# Editing an antibody Fv against ribosomal protein L29

The target is 50S ribosomal protein L29 from Flavobacteriales.

Target sequence: MAQSLTTKKEEFDFIKGDFAAEDAQEIIRHLFTKKISFHELKSFSAQIQFGKSDQDSLDRIKILKNRMSAIEKEILIAKEQSKTVRLSSKIYIELI

Starting Fv, numbered sequentially along each chain: VH: QVQLQESGPGLVAPSQSLSITCTVSGFSLTDYHVNWVRQPPGKGLEWLGMILYGGTKVYNSALKSRLSISKDNSKSQVFLKMNSLHTDDTARYYCARLFGYFFDYWGQGTTLTVSS VL: DIVLTQSPASLSASVGETVTITCRASGNINNKLAWYQQKQGKSPQLLVYYASTLEDGVPSRFSGSGSGTQYSLKINSLQPDDFGSYYCQHLSVGSVTFGGGTKLEIK

In silico complex, binder last:
Amino acid sequence: MAQSLTTKKEEFDFIKGDFAAEDAQEIIRHLFTKKISFHELKSFSAQIQFGKSDQDSLDRIKILKNRMSAIEKEILIAKEQSKTVRLSSKIYIELI
Amino acid sequence: QVQLQESGPGLVAPSQSLSITCTVSGFSLTDYHVNWVRQPPGKGLEWLGMILYGGTKVYNSALKSRLSISKDNSKSQVFLKMNSLHTDDTARYYCARLFGYFFDYWGQGTTLTVSS
Amino acid sequence: DIVLTQSPASLSASVGETVTITCRASGNINNKLAWYQQKQGKSPQLLVYYASTLEDGVPSRFSGSGSGTQYSLKINSLQPDDFGSYYCQHLSVGSVTFGGGTKLEIK
Repeated sequence: MAQSLTTKKEEFDFIKGDFAAEDAQEIIRHLFTKKISFHELKSFSAQIQFGKSDQDSLDRIKILKNRMSAIEKEILIAKEQSKTVRLSSKIYIELI
Repeated sequence: QVQLQESGPGLVAPSQSLSITCTVSGFSLTDYHVNWVRQPPGKGLEWLGMILYGGTKVYNSALKSRLSISKDNSKSQVFLKMNSLHTDDTARYYCARLFGYFFDYWGQGTTLTVSS
Repeated sequence: DIVLTQSPASLSASVGETVTITCRASGNINNKLAWYQQKQGKSPQLLVYYASTLEDGVPSRFSGSGSGTQYSLKINSLQPDDFGSYYCQHLSVGSVTFGGGTKLEIK
């Protein structure tokens, strides 16, 4: 039996570059706000359809808000020091 | 007491933009969703959209390309913006608080007339 | 999306009469329906929610009923203050729908 089980994983650059502090802040705020809104709408929909909270989405919103705040503090430091912010992120896609 | 009050320009020319402010008191915008509803003269109620307490916006799909809802939680204000106005946008504009599935409090409404 | 069809569109009645207004939903809405009263020149006010629960301060001559796709608002012994427009409403995921309204006028 010569079948190879290769989990094919595609990798794509999502964010890659050096940004002024103001631009980095806008990128981060936009991305996190979109993710937070996805989970809020999911929780709202569960409430409307089933009368129940989606606790996983509520927990995820809390985590994302904390991460966004922490990243924004780092960007503020860079702005105060007149430094450039390097952002890097990748998306990995695997079919399971 | 829970109160909502709309304020807007009254009269606007066609193709211009509308901006209306809903000022709330007696509750926090971090606790309740707020909706926009309009009523053309002599006609029924039309839902425009809502802003959820976390800031997520949901729009009437027929109007989505022209609408923007935002808020300032610290000022207790919700904002409605509508671009590319037509005379058909002449209506009384209300903000209303969502409680569960229903609107328990409404503002008095503000009239917008779109005319040359 | 759910469509609400309200009937009649207008209704004339005398003080003391009993009237019934209907709201038909295009699909099952599981009693997630409200009725609003709008008096001439005023904003809408919540009358009934969850199909049959009266809002605080609403006179008991108002009653809501129905289930599934068929709902009604009944007004017993009409008073002069009851004349105006009535709207049903449902909240779906992604939209809010109102019925077309019923204008109740004095005969």

All structures and binding outcomes here are computed predictions, not measurements.

## 1. Heavy-chain Y53L/G54Y

The first mutant edits neighboring CDR-H2 residues, Tyr53 and Gly54. Neither has assignable contacts, because the starting Fv cannot be placed reliably on the target.

The result is a large predicted gain, and this mutant becomes the baseline. The backbones of Leu53 and Tyr54 hydrogen-bond to target Glu40, while Tyr54 lies against target Glu40, Ile61 and Lys65. Replacing glycine with a ring plausibly adds buried surface and steadies the loop, though either edit may contribute.

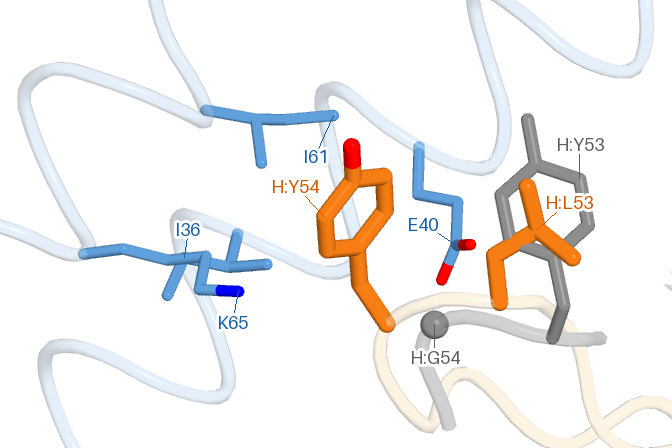
Heavy-chain Y53L/G54Y, with old side chains in gray, new ones in orange, and target Ile36, Glu40, Ile61 and Lys65 in blue. Each close-up shows one of several predicted models, with close polar atoms joined by dashes; a bond that most other predictions lack is treated as absent in the text.

## 2. Heavy-chain Y54F/Y101W

Tyr54, resting against target Glu40, Ile61 and Lys65, becomes phenylalanine. Tryptophan replaces CDR-H3 Tyr101, which touches target Ile48 and hydrogen-bonds to the backbone of target Gln47.

Predicted affinity is much lower, and no reliable pose emerges. Both edits remove a hydroxyl, and tryptophan adds bulk; either could be responsible.

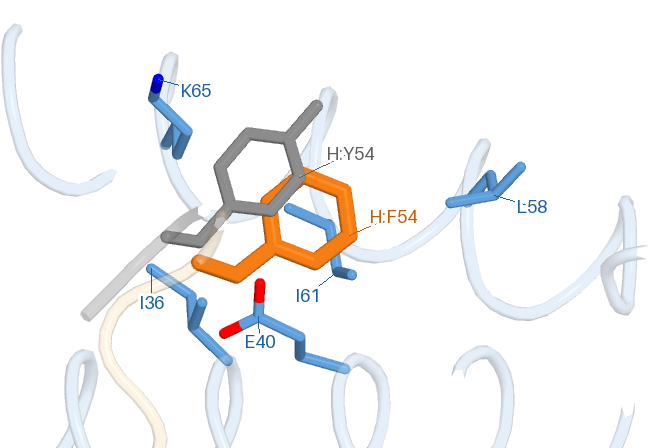
Heavy-chain Y54F overlaid on the baseline pose, near target Glu40, Ile61 and Lys65.

## 3. Heavy-chain L52R/L98D

Two leucines become charged residues. Both contact target Phe44, and heavy-chain Leu52 also meets target Glu40.

The pair is predicted to impair binding severely, leaving the complex undefined. Although arginine could in principle pair with target Glu40, burying charges around a nonpolar ring probably costs too much.

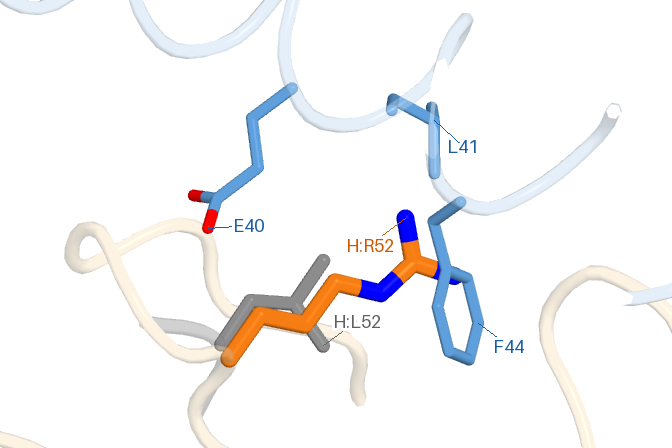
Heavy-chain L52R on the baseline pose, with target Glu40, Leu41 and Phe44.

## 4. Heavy-chain L52K/L53I

Lysine replaces Leu52 beside target Glu40 and Phe44. Isoleucine replaces Leu53, whose backbone bonds to that same glutamate.

A large predicted loss follows, with no dependable placement. Lysine may suit the aromatic neighbor poorly, or isoleucine, which branches close to the backbone, may distort the loop.

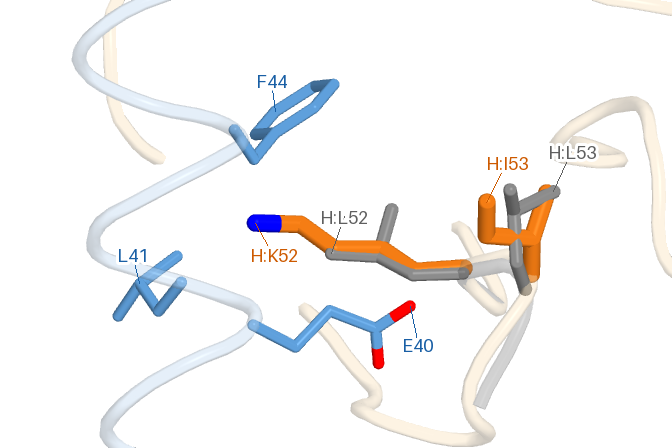
Heavy-chain L52K/L53I on the baseline pose, beside target Glu40, Leu41 and Phe44.

## 5. Heavy-chain Y101N

Tyr101, which contacts target Ile48 and bonds to the target's Gln47 backbone, becomes the smaller asparagine.

This edit is computed to be favorable and joins the baseline. Asn101 still touches target Ile48 and now hydrogen-bonds to that residue's backbone. Light-chain Lys32 also gains a bond to the backbone of target Gln49. A compact amide may let both chains settle closer to this stretch of helix.

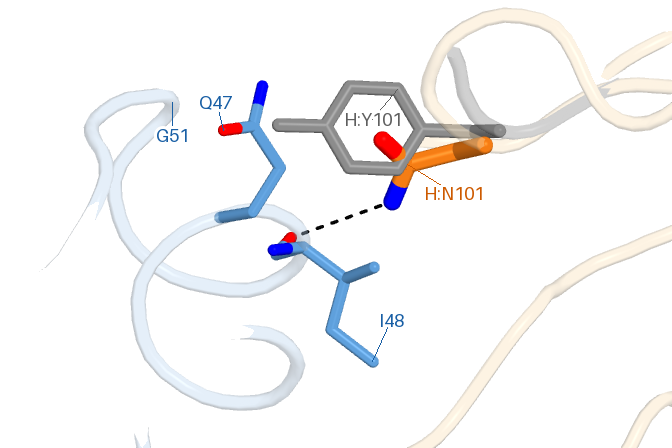
Heavy-chain Y101N with target Gln47, Ile48 and Gly51.

## 6. Heavy-chain L53I/G55R

Both edited residues sit by target Glu40: heavy-chain Leu53 bonds to it through the backbone, and Gly55 only grazes it.

Predicted affinity falls steeply, and the Fv has no clear position. Glycine may permit a turn that arginine resists. However, L53I has now appeared in two large losses and is also a suspect.

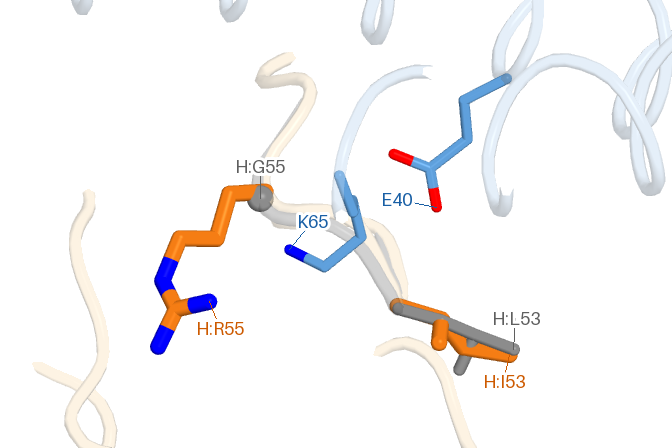
Heavy-chain L53I/G55R on the baseline pose, near target Glu40 and Lys65.

## 7. Heavy-chain T56V/V58I

Valine replaces Thr56, which hydrogen-bonds to target Ser37 and Glu40 and nestles against both and Leu41. Heavy-chain Val58, just brushing that leucine, grows to isoleucine.

The mutant is computed to be strongly unfavorable and yields no trustworthy pose. Valine resembles threonine in shape but lacks its hydroxyl, so lost hydrogen bonds are the likeliest cause, though the pair does not isolate this.

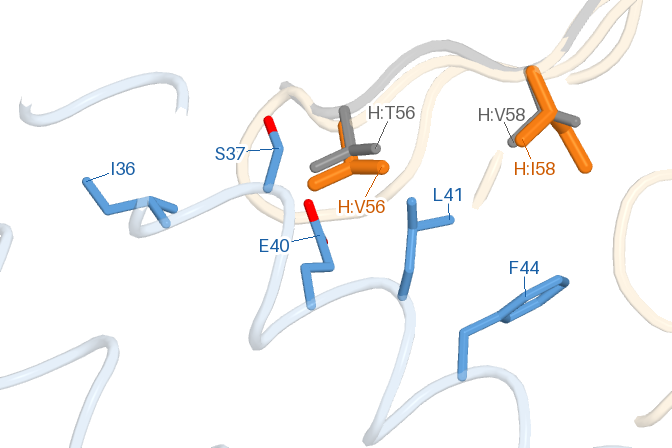
Heavy-chain T56V/V58I on the baseline pose, with target Ser37, Glu40, Leu41 and Phe44.

## 8. Heavy-chain Y54R/N101D

Arginine replaces Tyr54 against target Glu40, Ile61 and Lys65. Aspartate replaces Asn101, the partner of target Ile48.

Predicted affinity is lower, and the Fv moves to a different pose. Arg54 forms a salt bridge and a backbone hydrogen bond with target Glu74, while Asp101 pairs with target Lys73. Salt bridges compete with water, and these apparently do not repay the contacts given up.

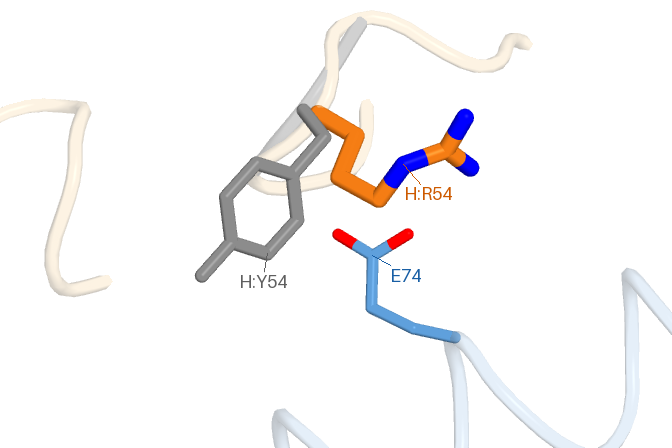
Heavy-chain Y54R near target Glu74, with the baseline overlaid on the mutant's pose.

## 9. Light-chain L91Y

In CDR-L3, Leu91 sits against target Phe44 and Ile48. This mutant makes it tyrosine.

The single edit brings a large predicted loss, and the complex cannot be modelled with confidence. The longer, rigid ring and its polar tip probably fit this hydrophobic spot badly.

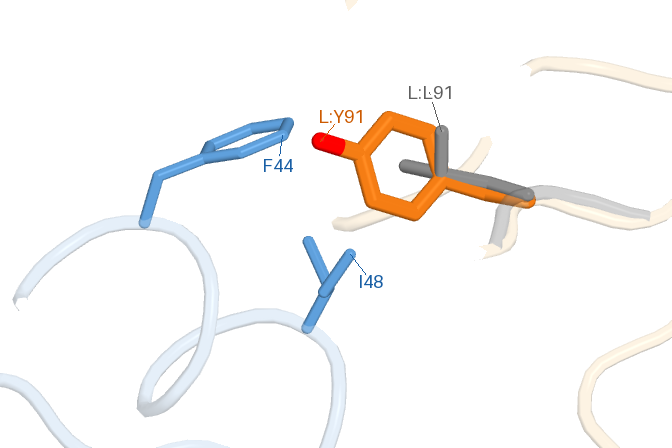
Light-chain L91Y on the baseline pose, beside target Phe44 and Ile48.

## 10. Heavy-chain G55L/light-chain L91M

Heavy-chain Gly55, at the edge of target Glu40, becomes leucine. Light-chain Leu91, against target Phe44 and Ile48, becomes methionine.

Together they are predicted to impair binding. Both positions keep their partners, but light-chain Val93 loses contact with target Ile48. Methionine may shift CDR-L3, or leucine may strain CDR-H2 without adding useful contact.

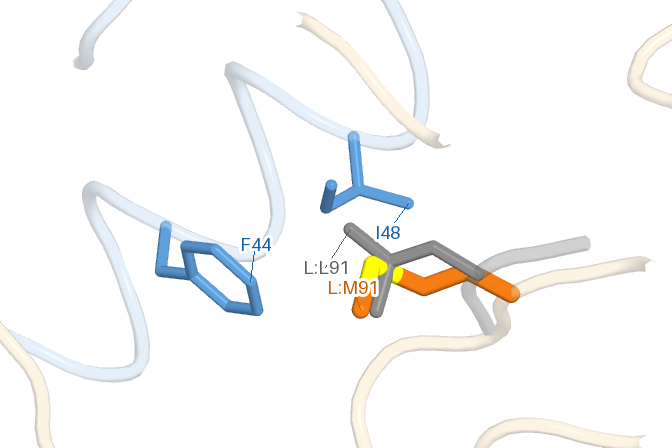
Light-chain L91M with target Phe44 and Ile48.

## 11. Heavy-chain L52F/Y54A

Leu52, touching target Glu40 and Phe44, gains a ring. Tyr54, touching target Glu40, Ile61 and Lys65, is trimmed to alanine.

The predicted loss is large, and the pose changes. Phe52 now meets target Lys73, Glu74 and Ile77, and the Ala54 backbone bonds to target Glu74. Crowding at heavy-chain position 52, lost surface at 54, or both may undermine the earlier site.

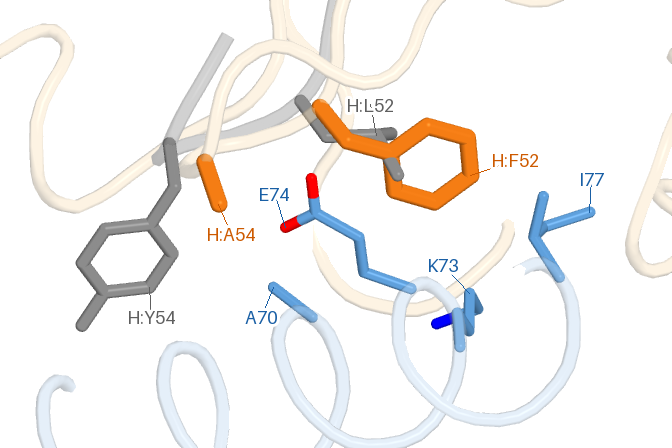
Heavy-chain L52F/Y54A near target Lys73, Glu74 and Ile77, with the baseline overlaid on the mutant's pose.

## 12. Heavy-chain V58I/F99K

Val58, scarcely reaching target Leu41, becomes isoleucine. CDR-H3 Phe99, which has no persistent target contact, becomes lysine.

This pair is predicted to improve binding, and both edits enter the baseline. Ile58 rests against target Leu41 and Phe44, so its extra carbon plausibly fills a gap. Lys99 makes no lasting contact, though it could help indirectly. The result also strengthens the case against T56V in mutant 7.

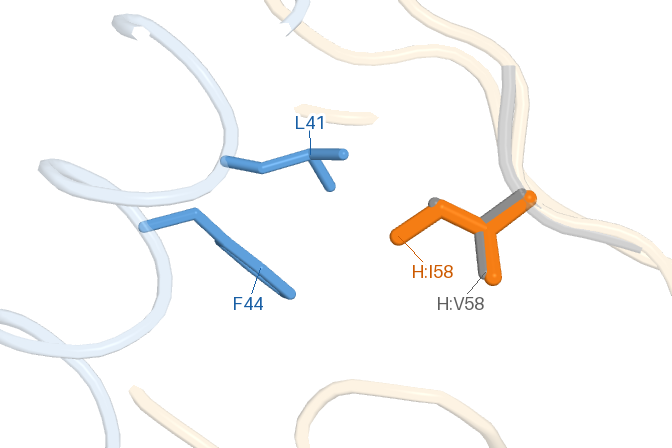
Heavy-chain V58I beside target Leu41 and Phe44.

## 13. Heavy-chain H33D/Y54L

Aspartate replaces CDR-H1 His33, which leans on target Phe44. Leucine replaces Tyr54 against target Glu40, Ile61 and Lys65.

Predicted affinity is far lower. Leu54 retains the tyrosine's partners, but Asp33 hardly reaches target Phe44, and light-chain Lys32 stops packing against target Gln49. A short, charged side chain probably covers the phenylalanine poorly, although leucine's smaller surface may matter too.

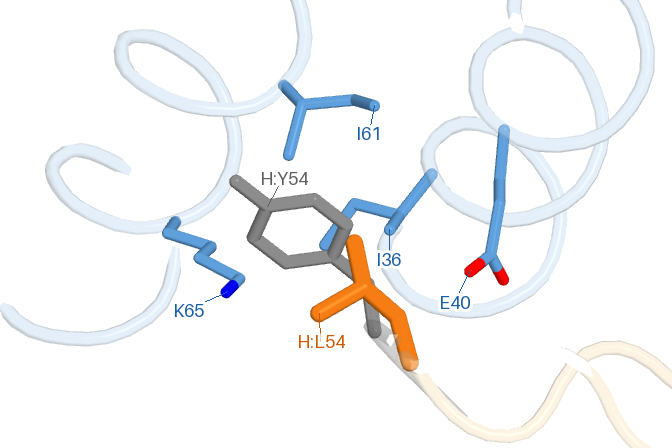
Heavy-chain Y54L with target Ile36, Glu40, Ile61 and Lys65.

## 14. Heavy-chain L53Y

Leu53, whose backbone bonds to target Glu40, returns to the starting tyrosine.

The reversal is computed to be unfavorable. The backbone bond survives, while light-chain Lys32 loses its packing against target Gln49. Leucine is therefore preferred in this background, for reasons the local contacts do not explain.

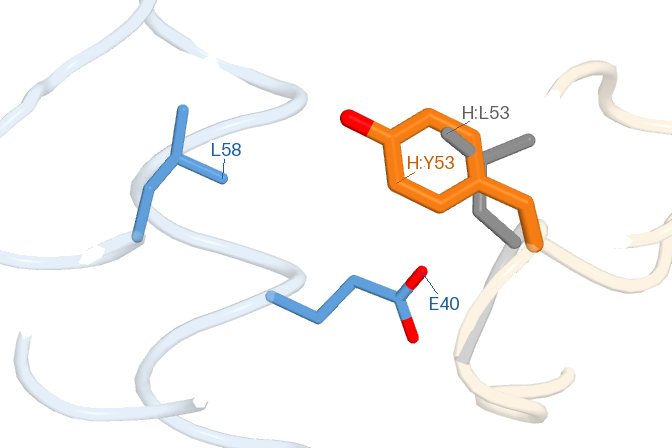
Heavy-chain L53Y near target Glu40 and Leu58.

## 15. Heavy-chain L53Y/L98D

The same reversal beside target Glu40 is combined with aspartate in place of Leu98, which contacts target Phe44.

This gives a large predicted loss and no credible pose. Since L53Y alone costs less, L98D appears to add damage, probably by putting a charge against the target's ring. Mutant 3 fits that reading.

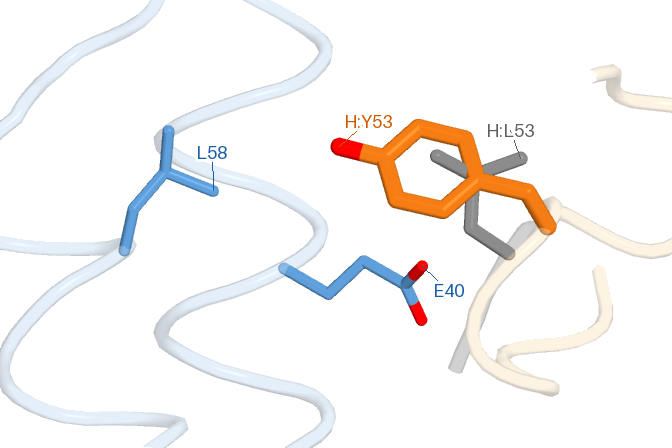
Heavy-chain L53Y on the baseline pose, with target Glu40 and Leu58.

## What the predictions favor

The best design is mutant 12, carrying heavy-chain Y53L/G54Y/V58I/F99K/Y101N and an unchanged light chain. Its predicted affinity is far higher than the start's, and its interface is modelled with moderate confidence.

Final sequence: VH: QVQLQESGPGLVAPSQSLSITCTVSGFSLTDYHVNWVRQPPGKGLEWLGMILLYGTKIYNSALKSRLSISKDNSKSQVFLKMNSLHTDDTARYYCARLKGNFFDYWGQGTTLTVSS VL: DIVLTQSPASLSASVGETVTITCRASGNINNKLAWYQQKQGKSPQLLVYYASTLEDGVPSRFSGSGSGTQYSLKINSLQPDDFGSYYCQHLSVGSVTFGGGTKLEIK

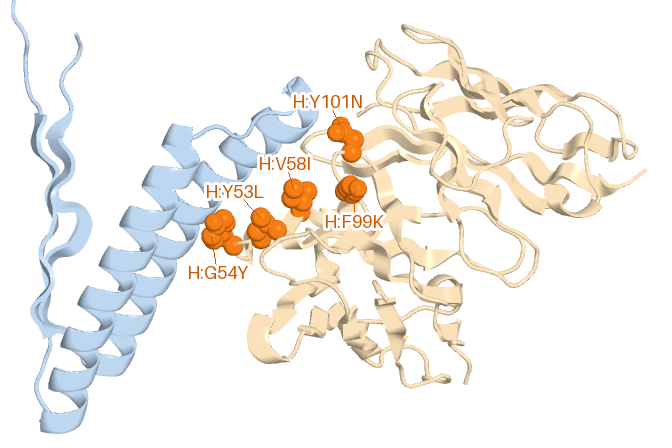
The whole final complex, with the target pale blue, the binder pale orange, and side chains that differ from the start as orange spheres.

The predictions favor a snug, largely nonpolar cover over target Leu41, Phe44 and Ile48. Phe44 is the hub, surrounded by heavy-chain His33, Met50, Leu52, Ile58 and Leu98 and light-chain Leu91. Light-chain Val93 extends the cover to target Ser45 and Ile48.

Hydrogen bonds flank this patch. On one side, target Glu40 engages the CDR-H2 backbone. Here the favored heavy-chain residues are leucine at 53, a broad tyrosine at 54 reaching target Ile61 and Lys65, glycine at 55, and threonine at 56, whose hydroxyl serves target Ser37 and Glu40. On the other side, the small, neutral heavy-chain Asn101 and the longer light-chain Lys32 bond to the target backbone at Ile48 and Gln49, respectively.

The predictions argue against new charges around target Phe44, bulky rings at light-chain 91 or heavy-chain 52, and removing the hydroxyl of heavy-chain Thr56. Much of that evidence comes from paired edits. The best-isolated preferences are for heavy-chain Leu53, heavy-chain Asn101 and light-chain Leu91, each over tyrosine.